# Editing a minibinder against a DUF1259 domain-containing protein from Bacillota

Target sequence: MRDFCEICDEFAEILGADILSTDNDVCTVTFMRNIRAEILGRRTRSPLALSALFSFESPDRNGRTLNLGETVILQSEINDFISALRERGILVTALHNHWLFDNPRLMYIHFESIDRPLDFARKVAEALRVLRR

Starting binder sequence: LRLRDVIKSFLLDLDEDGNIIIIVTILDQDGNELAQEIFDVSDLDADDLRNFRRRELLGFTVEIYATEDGFEVKVVDPDGNYMVVHFHVR

Here is the predicted structure of the unmutated complex.
Amino acid sequence: MRDFCEICDEFAEILGADILSTDNDVCTVTFMRNIRAEILGRRTRSPLALSALFSFESPDRNGRTLNLGETVILQSEINDFISALRERGILVTALHNHWLFDNPRLMYIHFESIDRPLDFARKVAEALRVLRR
Amino acid sequence: LRLRDVIKSFLLDLDEDGNIIIIVTILDQDGNELAQEIFDVSDLDADDLRNFRRRELLGFTVEIYATEDGFEVKVVDPDGNYMVVHFHVR
Repeated sequence: MRDFCEICDEFAEILGADILSTDNDVCTVTFMRNIRAEILGRRTRSPLALSALFSFESPDRNGRTLNLGETVILQSEINDFISALRERGILVTALHNHWLFDNPRLMYIHFESIDRPLDFARKVAEALRVLRR
Repeated sequence: LRLRDVIKSFLLDLDEDGNIIIIVTILDQDGNELAQEIFDVSDLDADDLRNFRRRELLGFTVEIYATEDGFEVKVVDPDGNYMVVHFHVR
């Protein structure tokens, strides 16, 4: 049996992300997308605007976890990213913006699955390749 | 239709007259538009509990409330499952 910390380290590595938290038995990892953007006419580098986040938690007896993901996404990337996630059995749940006065328009897409956490990570890593980053 | 069957898309924007709008779009899992509703939320007030928007859209109930710094959108499916999205204007 691999321990949670070892799996979380590999989850982060597959996704090219840093571990943000392991509190409450939830592995949460994040990276910043390389997007040049402004909000209210000011350049933003904020993780509130430009992050992707992924987590796993709640393993069953077969090692399948609840997996959640979200990322900032450009309007031109949305259709291909939805298709890439859906082809890999990942449910897309929501798509929205946060900021009214942004340039370019920053959208946020959310997705989820029940799957082995490293399989989810590999599937998402493949889907992320359609993003311009 | 149920929440898990669709993608829910929410866009906070300005119309041509400068009114604050929220565009709610229900997409199938392939990303094709199934339905859309546009809400003018310019005059919603967080201090007035009766001042909200409510519409039915493909069997979902969509409610929109003003908050101190923006808006909250709640979407409820026929089984009572729901999701909430928060927007920030300032």

All structures and effects on binding described here were computed, and none has been tested by experiment.

## F10V

The binder edit F10V was predicted to weaken binding. In the parent, F10 lay in the first strand, where its backbone hydrogen-bonded to target L95 and N97 and its ring rested against H96. The variant could not be placed reliably on the target, so the value of the larger ring can only be inferred.

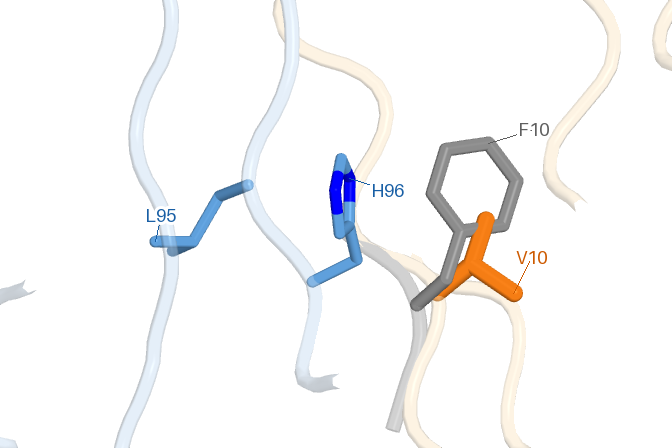
Binder edit F10V beside target L95 and H96, with the old side chain in gray, the new one in orange and target residues in blue. Dashes in these pictures mark polar contacts in a single prediction; a bond that most other predictions lack is treated as absent in the text.

## L11Y

The L11Y variant scored above the parent. Leucine at this first-strand position had packed against target N97, R105 and M107. Tyrosine kept those contacts and added a hydrogen bond to R105, suggesting that a ring with a polar tip suits this partly polar patch.

The binder's seventh strand also gained contacts: H86 and F87 with target H98, and H88 with target W99. Meanwhile, binder D13 lost its salt bridge to target R105, and binder I7 and S9 lost their packing on target I82 and L95, respectively. L11Y was carried forward.

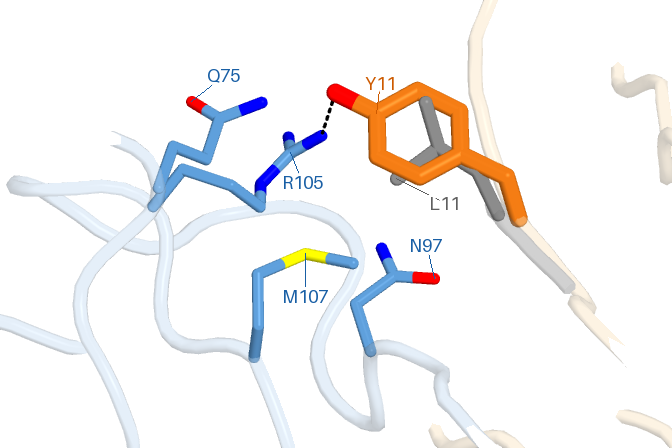
Binder edit L11Y with target Q75, N97, R105 and M107.

## L12F

At the next position along the strand, L12F was disfavored by the calculation. Phenylalanine retained leucine's backbone hydrogen bond to target N97 and its contact with L100, and added packing against N97 and H98. Binder I7 also reached target A94.

However, binder F87 lost contact with target H98, and binder H88 lost a backbone hydrogen bond with target L100. The bulkier ring may have made its contacts at the seventh strand's expense, and L12 stayed.

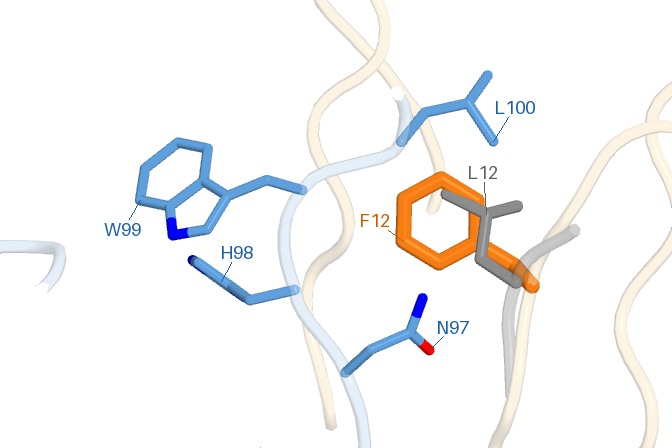
Binder edit L12F among target N97, H98, W99 and L100.

## L14R

The L14R variant was expected to be a weaker binder. Leucine had met target L100 and F101, a hydrophobic pair in a loop, and arginine still touched both. Binder I7 regained target I82, but binder F87 lost target H98, while binder H88 and V89 lost their contacts with target L100. A long, charged side chain probably fitted this nonpolar surface poorly and unsettled its neighbors.

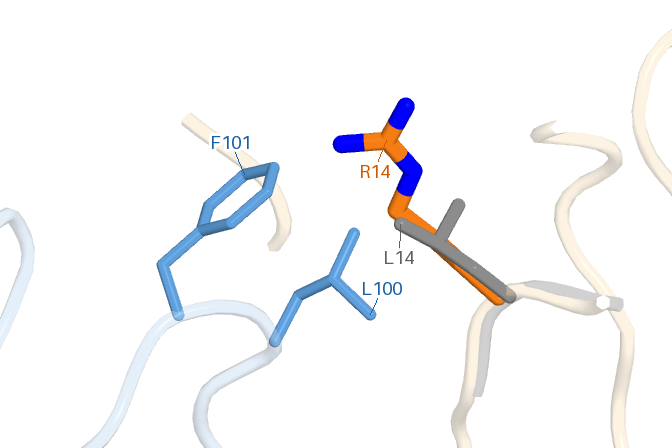
Binder edit L14R beside target L100 and F101.

## K8L

K8L scored far below the parent. Binder K8 had paired its backbone with target T93 and L95 and made a further hydrogen bond to the backbone of T93. Leucine's side chain cannot donate such a bond, which may explain the drop, although the variant's placement was too uncertain to interpret.

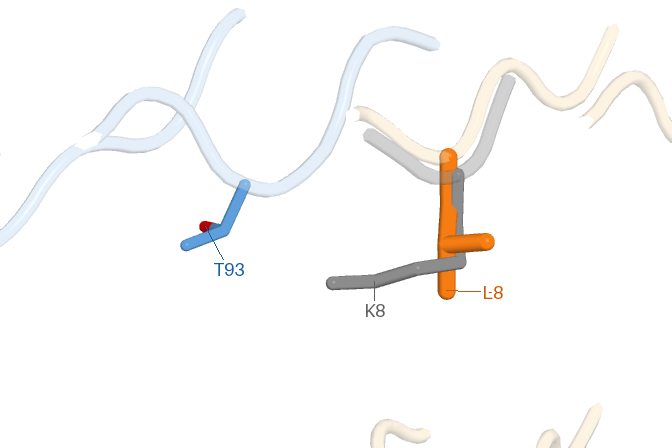
Binder edit K8L next to target T93.

## S9V

The calculation favored S9V. Serine had only grazed target L95, whereas valine packed against it. Valine is nonpolar and well suited to strands, so it plausibly matched the leucine better while supporting the local backbone shape. The parent now carried L11Y and S9V.

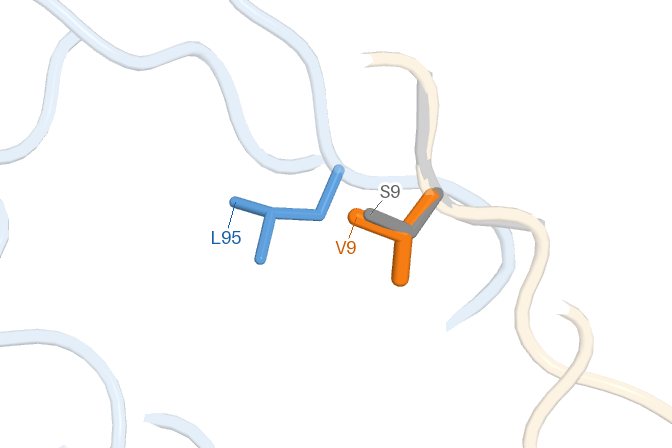
Binder edit S9V beside target L95.

## Y11D

Y11D was predicted to weaken binding greatly. Aspartate hardly reached target N97, R105 and M107, giving up tyrosine's packing and its hydrogen bond. A negative charge might seem a natural partner for R105, but this side chain was apparently too short to take advantage.

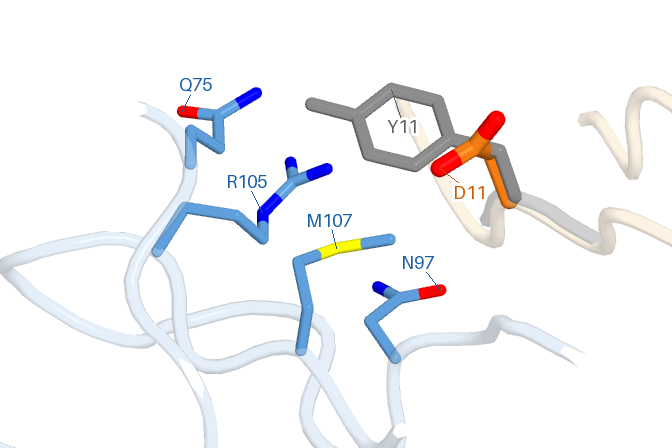
Binder edit Y11D with target Q75, N97, R105 and M107.

## K8Q

The K8Q variant was expected to be a much weaker binder. Glutamine preserved the backbone pairing with target L95 but lost lysine's hydrogen bonds to T93. A new contact between binder M83 and target A94 did not compensate. Polarity alone seemed insufficient here, perhaps because glutamine lacks lysine's reach and charge.

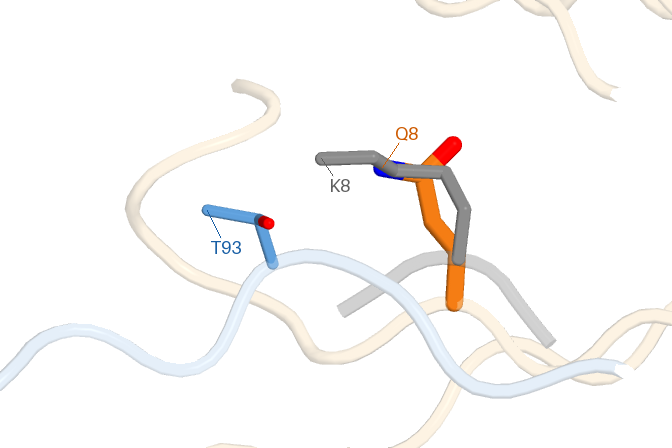
Binder edit K8Q next to target T93.

## L12D

L12D was strongly disfavored by the calculation. Leucine had packed against target L100 while its backbone bonded to N97, and no dependable bound arrangement emerged for aspartate. Putting a charge against a hydrophobic residue is a likely cost, though there were no new contacts to confirm it.

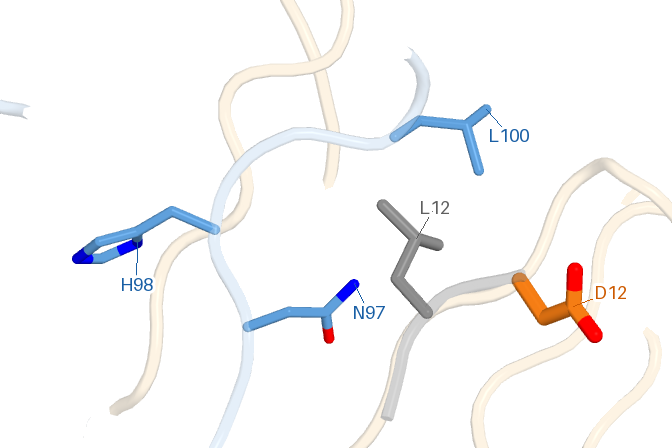
Binder edit L12D, laid onto the parent's pose, with target N97, H98 and L100.

## K8L with V9 present

Tried on the parent that now included V9, K8L again scored far below it. This time the model showed backbone pairing with target T93 and L95, and binder M83 gained contacts with target T93 and A94. Lysine's additional hydrogen bond to the T93 backbone was missing, which supports the idea that this bond mattered beyond the strand pairing.

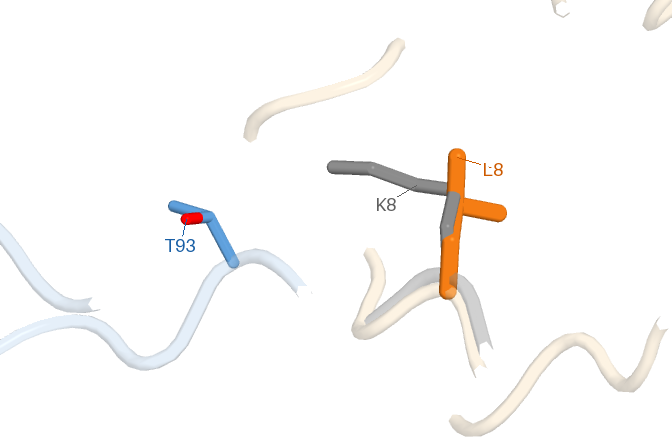
Binder edit K8L shown with target T93.

## Y11L

Restoring the original residue through Y11L was predicted to weaken binding. Leucine still packed against target N97, R105 and M107, but the hydrogen bond to R105 disappeared. With no other contact changing, this comparison pointed to that bond as part of tyrosine's advantage.

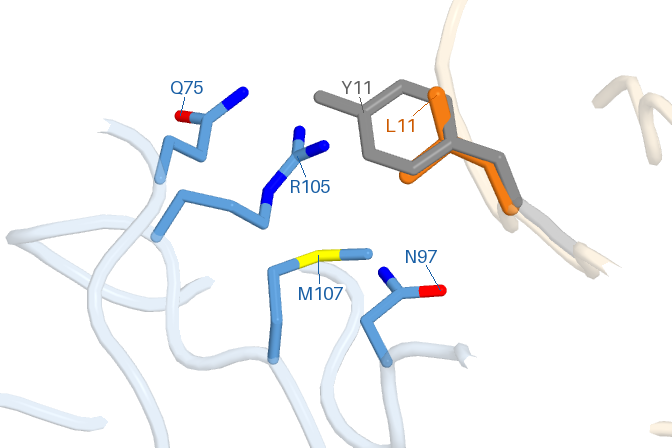
Binder edit Y11L among target Q75, N97, R105 and M107.

## V89I

V89I, in the loop near the binder's C terminus, scored below the parent. Valine and isoleucine both lay against target L100, so the contacts did not explain the difference. V89 was retained.

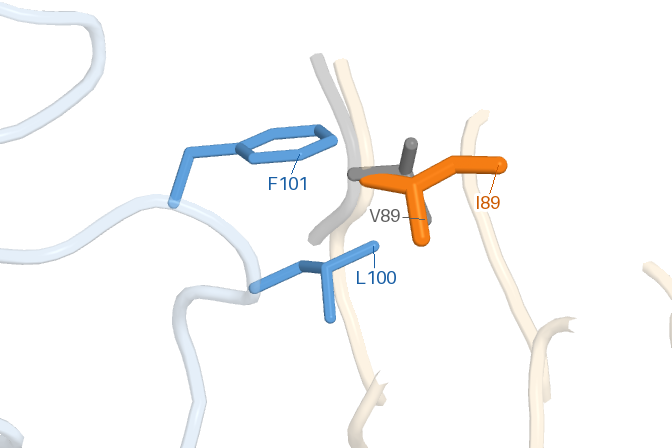
Binder edit V89I near target L100 and F101.

## Y11M

The calculation strongly disfavored Y11M. Methionine kept only the contact with target M107, losing the packing on N97 and R105 along with the hydrogen bond. Since leucine had covered this whole patch, side-chain shape probably mattered as well as hydrophobicity.

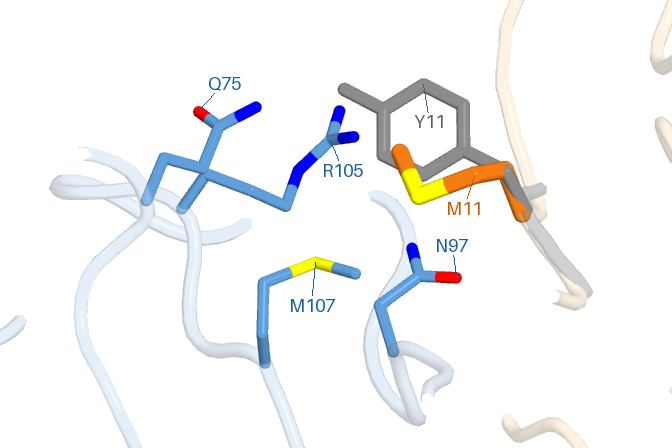
Binder edit Y11M with target Q75, N97, R105 and M107.

## Y11T

With Y11T, the design was expected to be a far weaker binder. Threonine made only glancing contact with target N97, R105 and M107. Like tyrosine it has a hydroxyl, but without the ring it presumably could neither cover the patch nor deliver that group to R105.

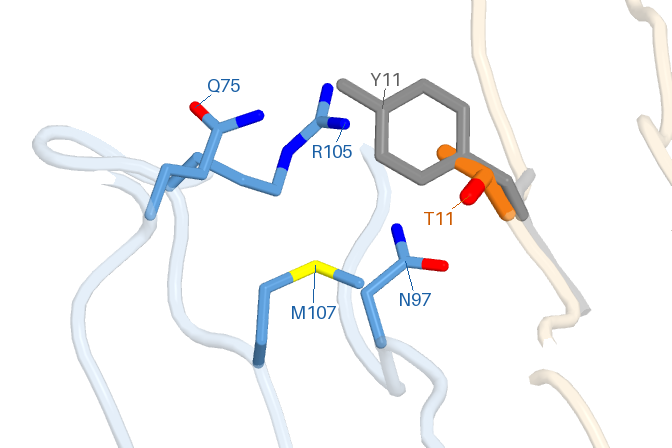
Binder edit Y11T beside target Q75, N97, R105 and M107.

## K8Y

K8Y was predicted to weaken binding sharply. Tyrosine maintained the backbone pairing with target T93 and L95 but lacked the extra bond to T93. In a binder loop, Q29 gained packing on target R86 and lost its hydrogen bond to the backbone of target V92. None of the replacements for K8 reproduced its extra T93 bond, making that a plausible shared cause.

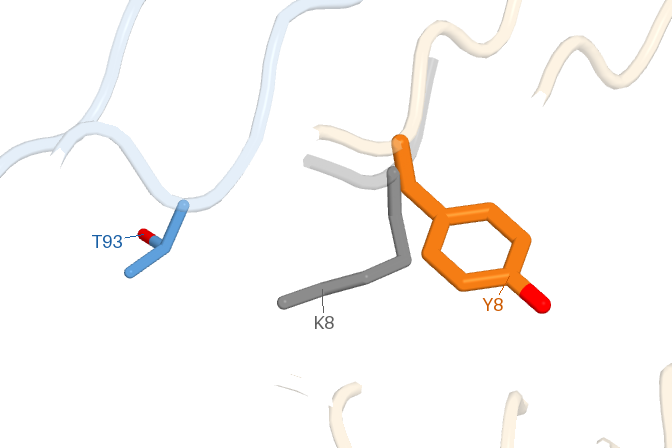
Binder edit K8Y next to target T93.

## I7L

The I7L variant was expected to be a stronger binder. In the parent, this first-strand isoleucine packed only on target V92, whereas leucine lay across V92, T93 and A94. Moving the branch point farther from the backbone seemed to improve the fit along the target strand, even though binder Q29 lost its hydrogen bond to V92. I7L joined S9V and L11Y in the parent.

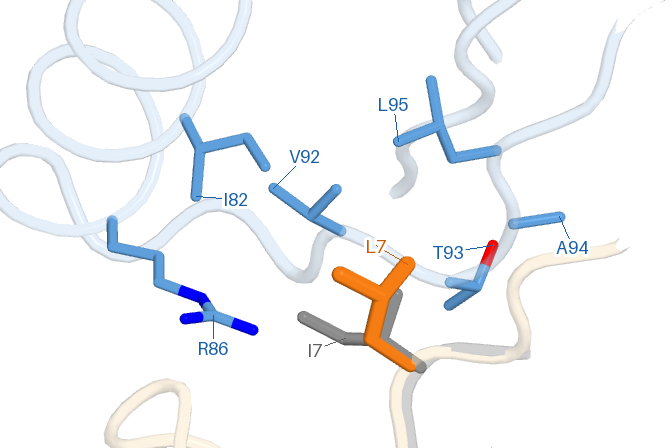
Binder edit I7L with target I82, R86, V92, T93, A94 and L95.

## E72T

E72T scored about level with the parent. Neither glutamate nor threonine at this position in the binder's sixth strand made a persistent contact with the target, consistent with the neutral result. The edit was not kept.

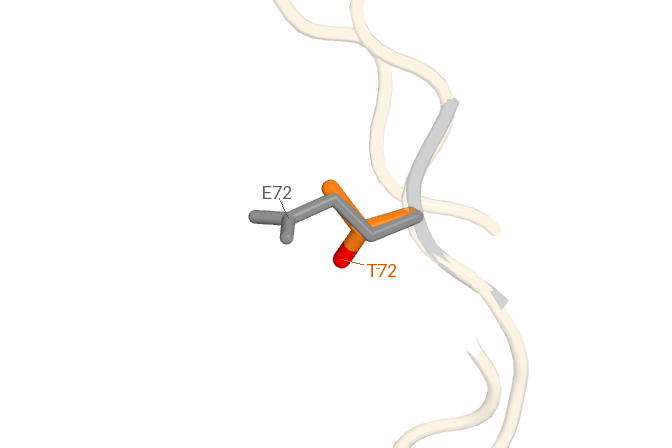
Binder edit E72T, with no target residue near enough to be drawn.

## F10H

The F10H variant scored far below the parent. It had no reliable bound structure to compare with phenylalanine's packing on target H96 and backbone bonds to L95 and N97. Histidine is aromatic but more polar, and valine is nonpolar but small, so the two results suggest a preference for a large hydrophobic ring.

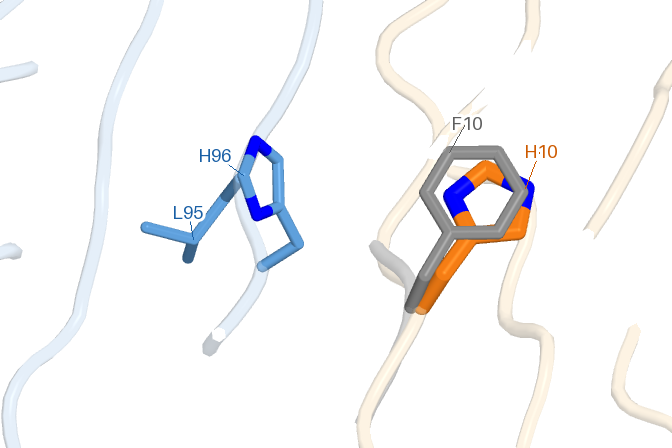
Binder edit F10H, laid onto the parent's pose, with target L95 and H96.

## The final design: I7L, S9V and L11Y

The best design combined I7L, S9V and L11Y. It scored far above the starting binder, and its interface was predicted with confidence.

Final binder sequence: LRLRDVLKVFYLDLDEDGNIIIIVTILDQDGNELAQEIFDVSDLDADDLRNFRRRELLGFTVEIYATEDGFEVKVVDPDGNYMVVHFHVR

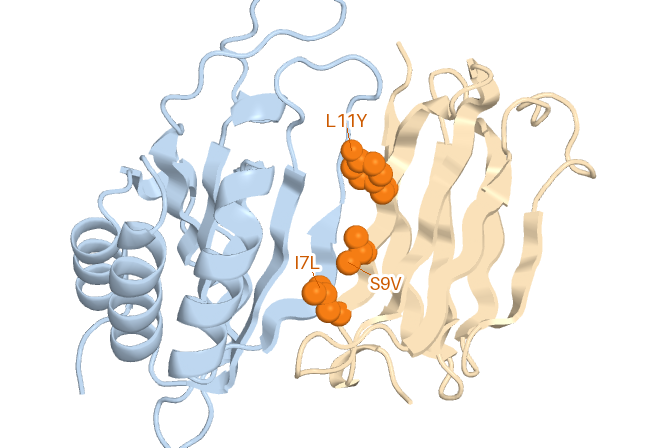
The whole final complex, with the target in pale blue, the binder in pale orange and the side chains that differ from the start as orange spheres.

## What this target wants from a binder

The predictions favored a binder whose first strand formed backbone hydrogen bonds with target T93, L95 and N97. Binder residues V85 to V89 supplied a second line of contact, along target H96 to L100.

On the first strand, the preferred side chains were leucine at 7 against target V92 to A94, lysine at 8 to bond with the T93 backbone, valine at 9 against L95 and phenylalanine at 10 against H96. Tyrosine did best at 11, covering target N97, R105 and M107 while hydrogen-bonding to R105. Leucines at 12 and 14 suited the hydrophobic target loop around L100 and F101.

The calculations disfavored every tested replacement of binder K8 and F10, short or flexible side chains at 11, aspartate at 12 and arginine at 14. Added bulk at 12 or 89 also scored lower. A new contact was therefore no guarantee of better predicted binding, particularly when hydrogen bonds to the target's central backbone were lost in exchange.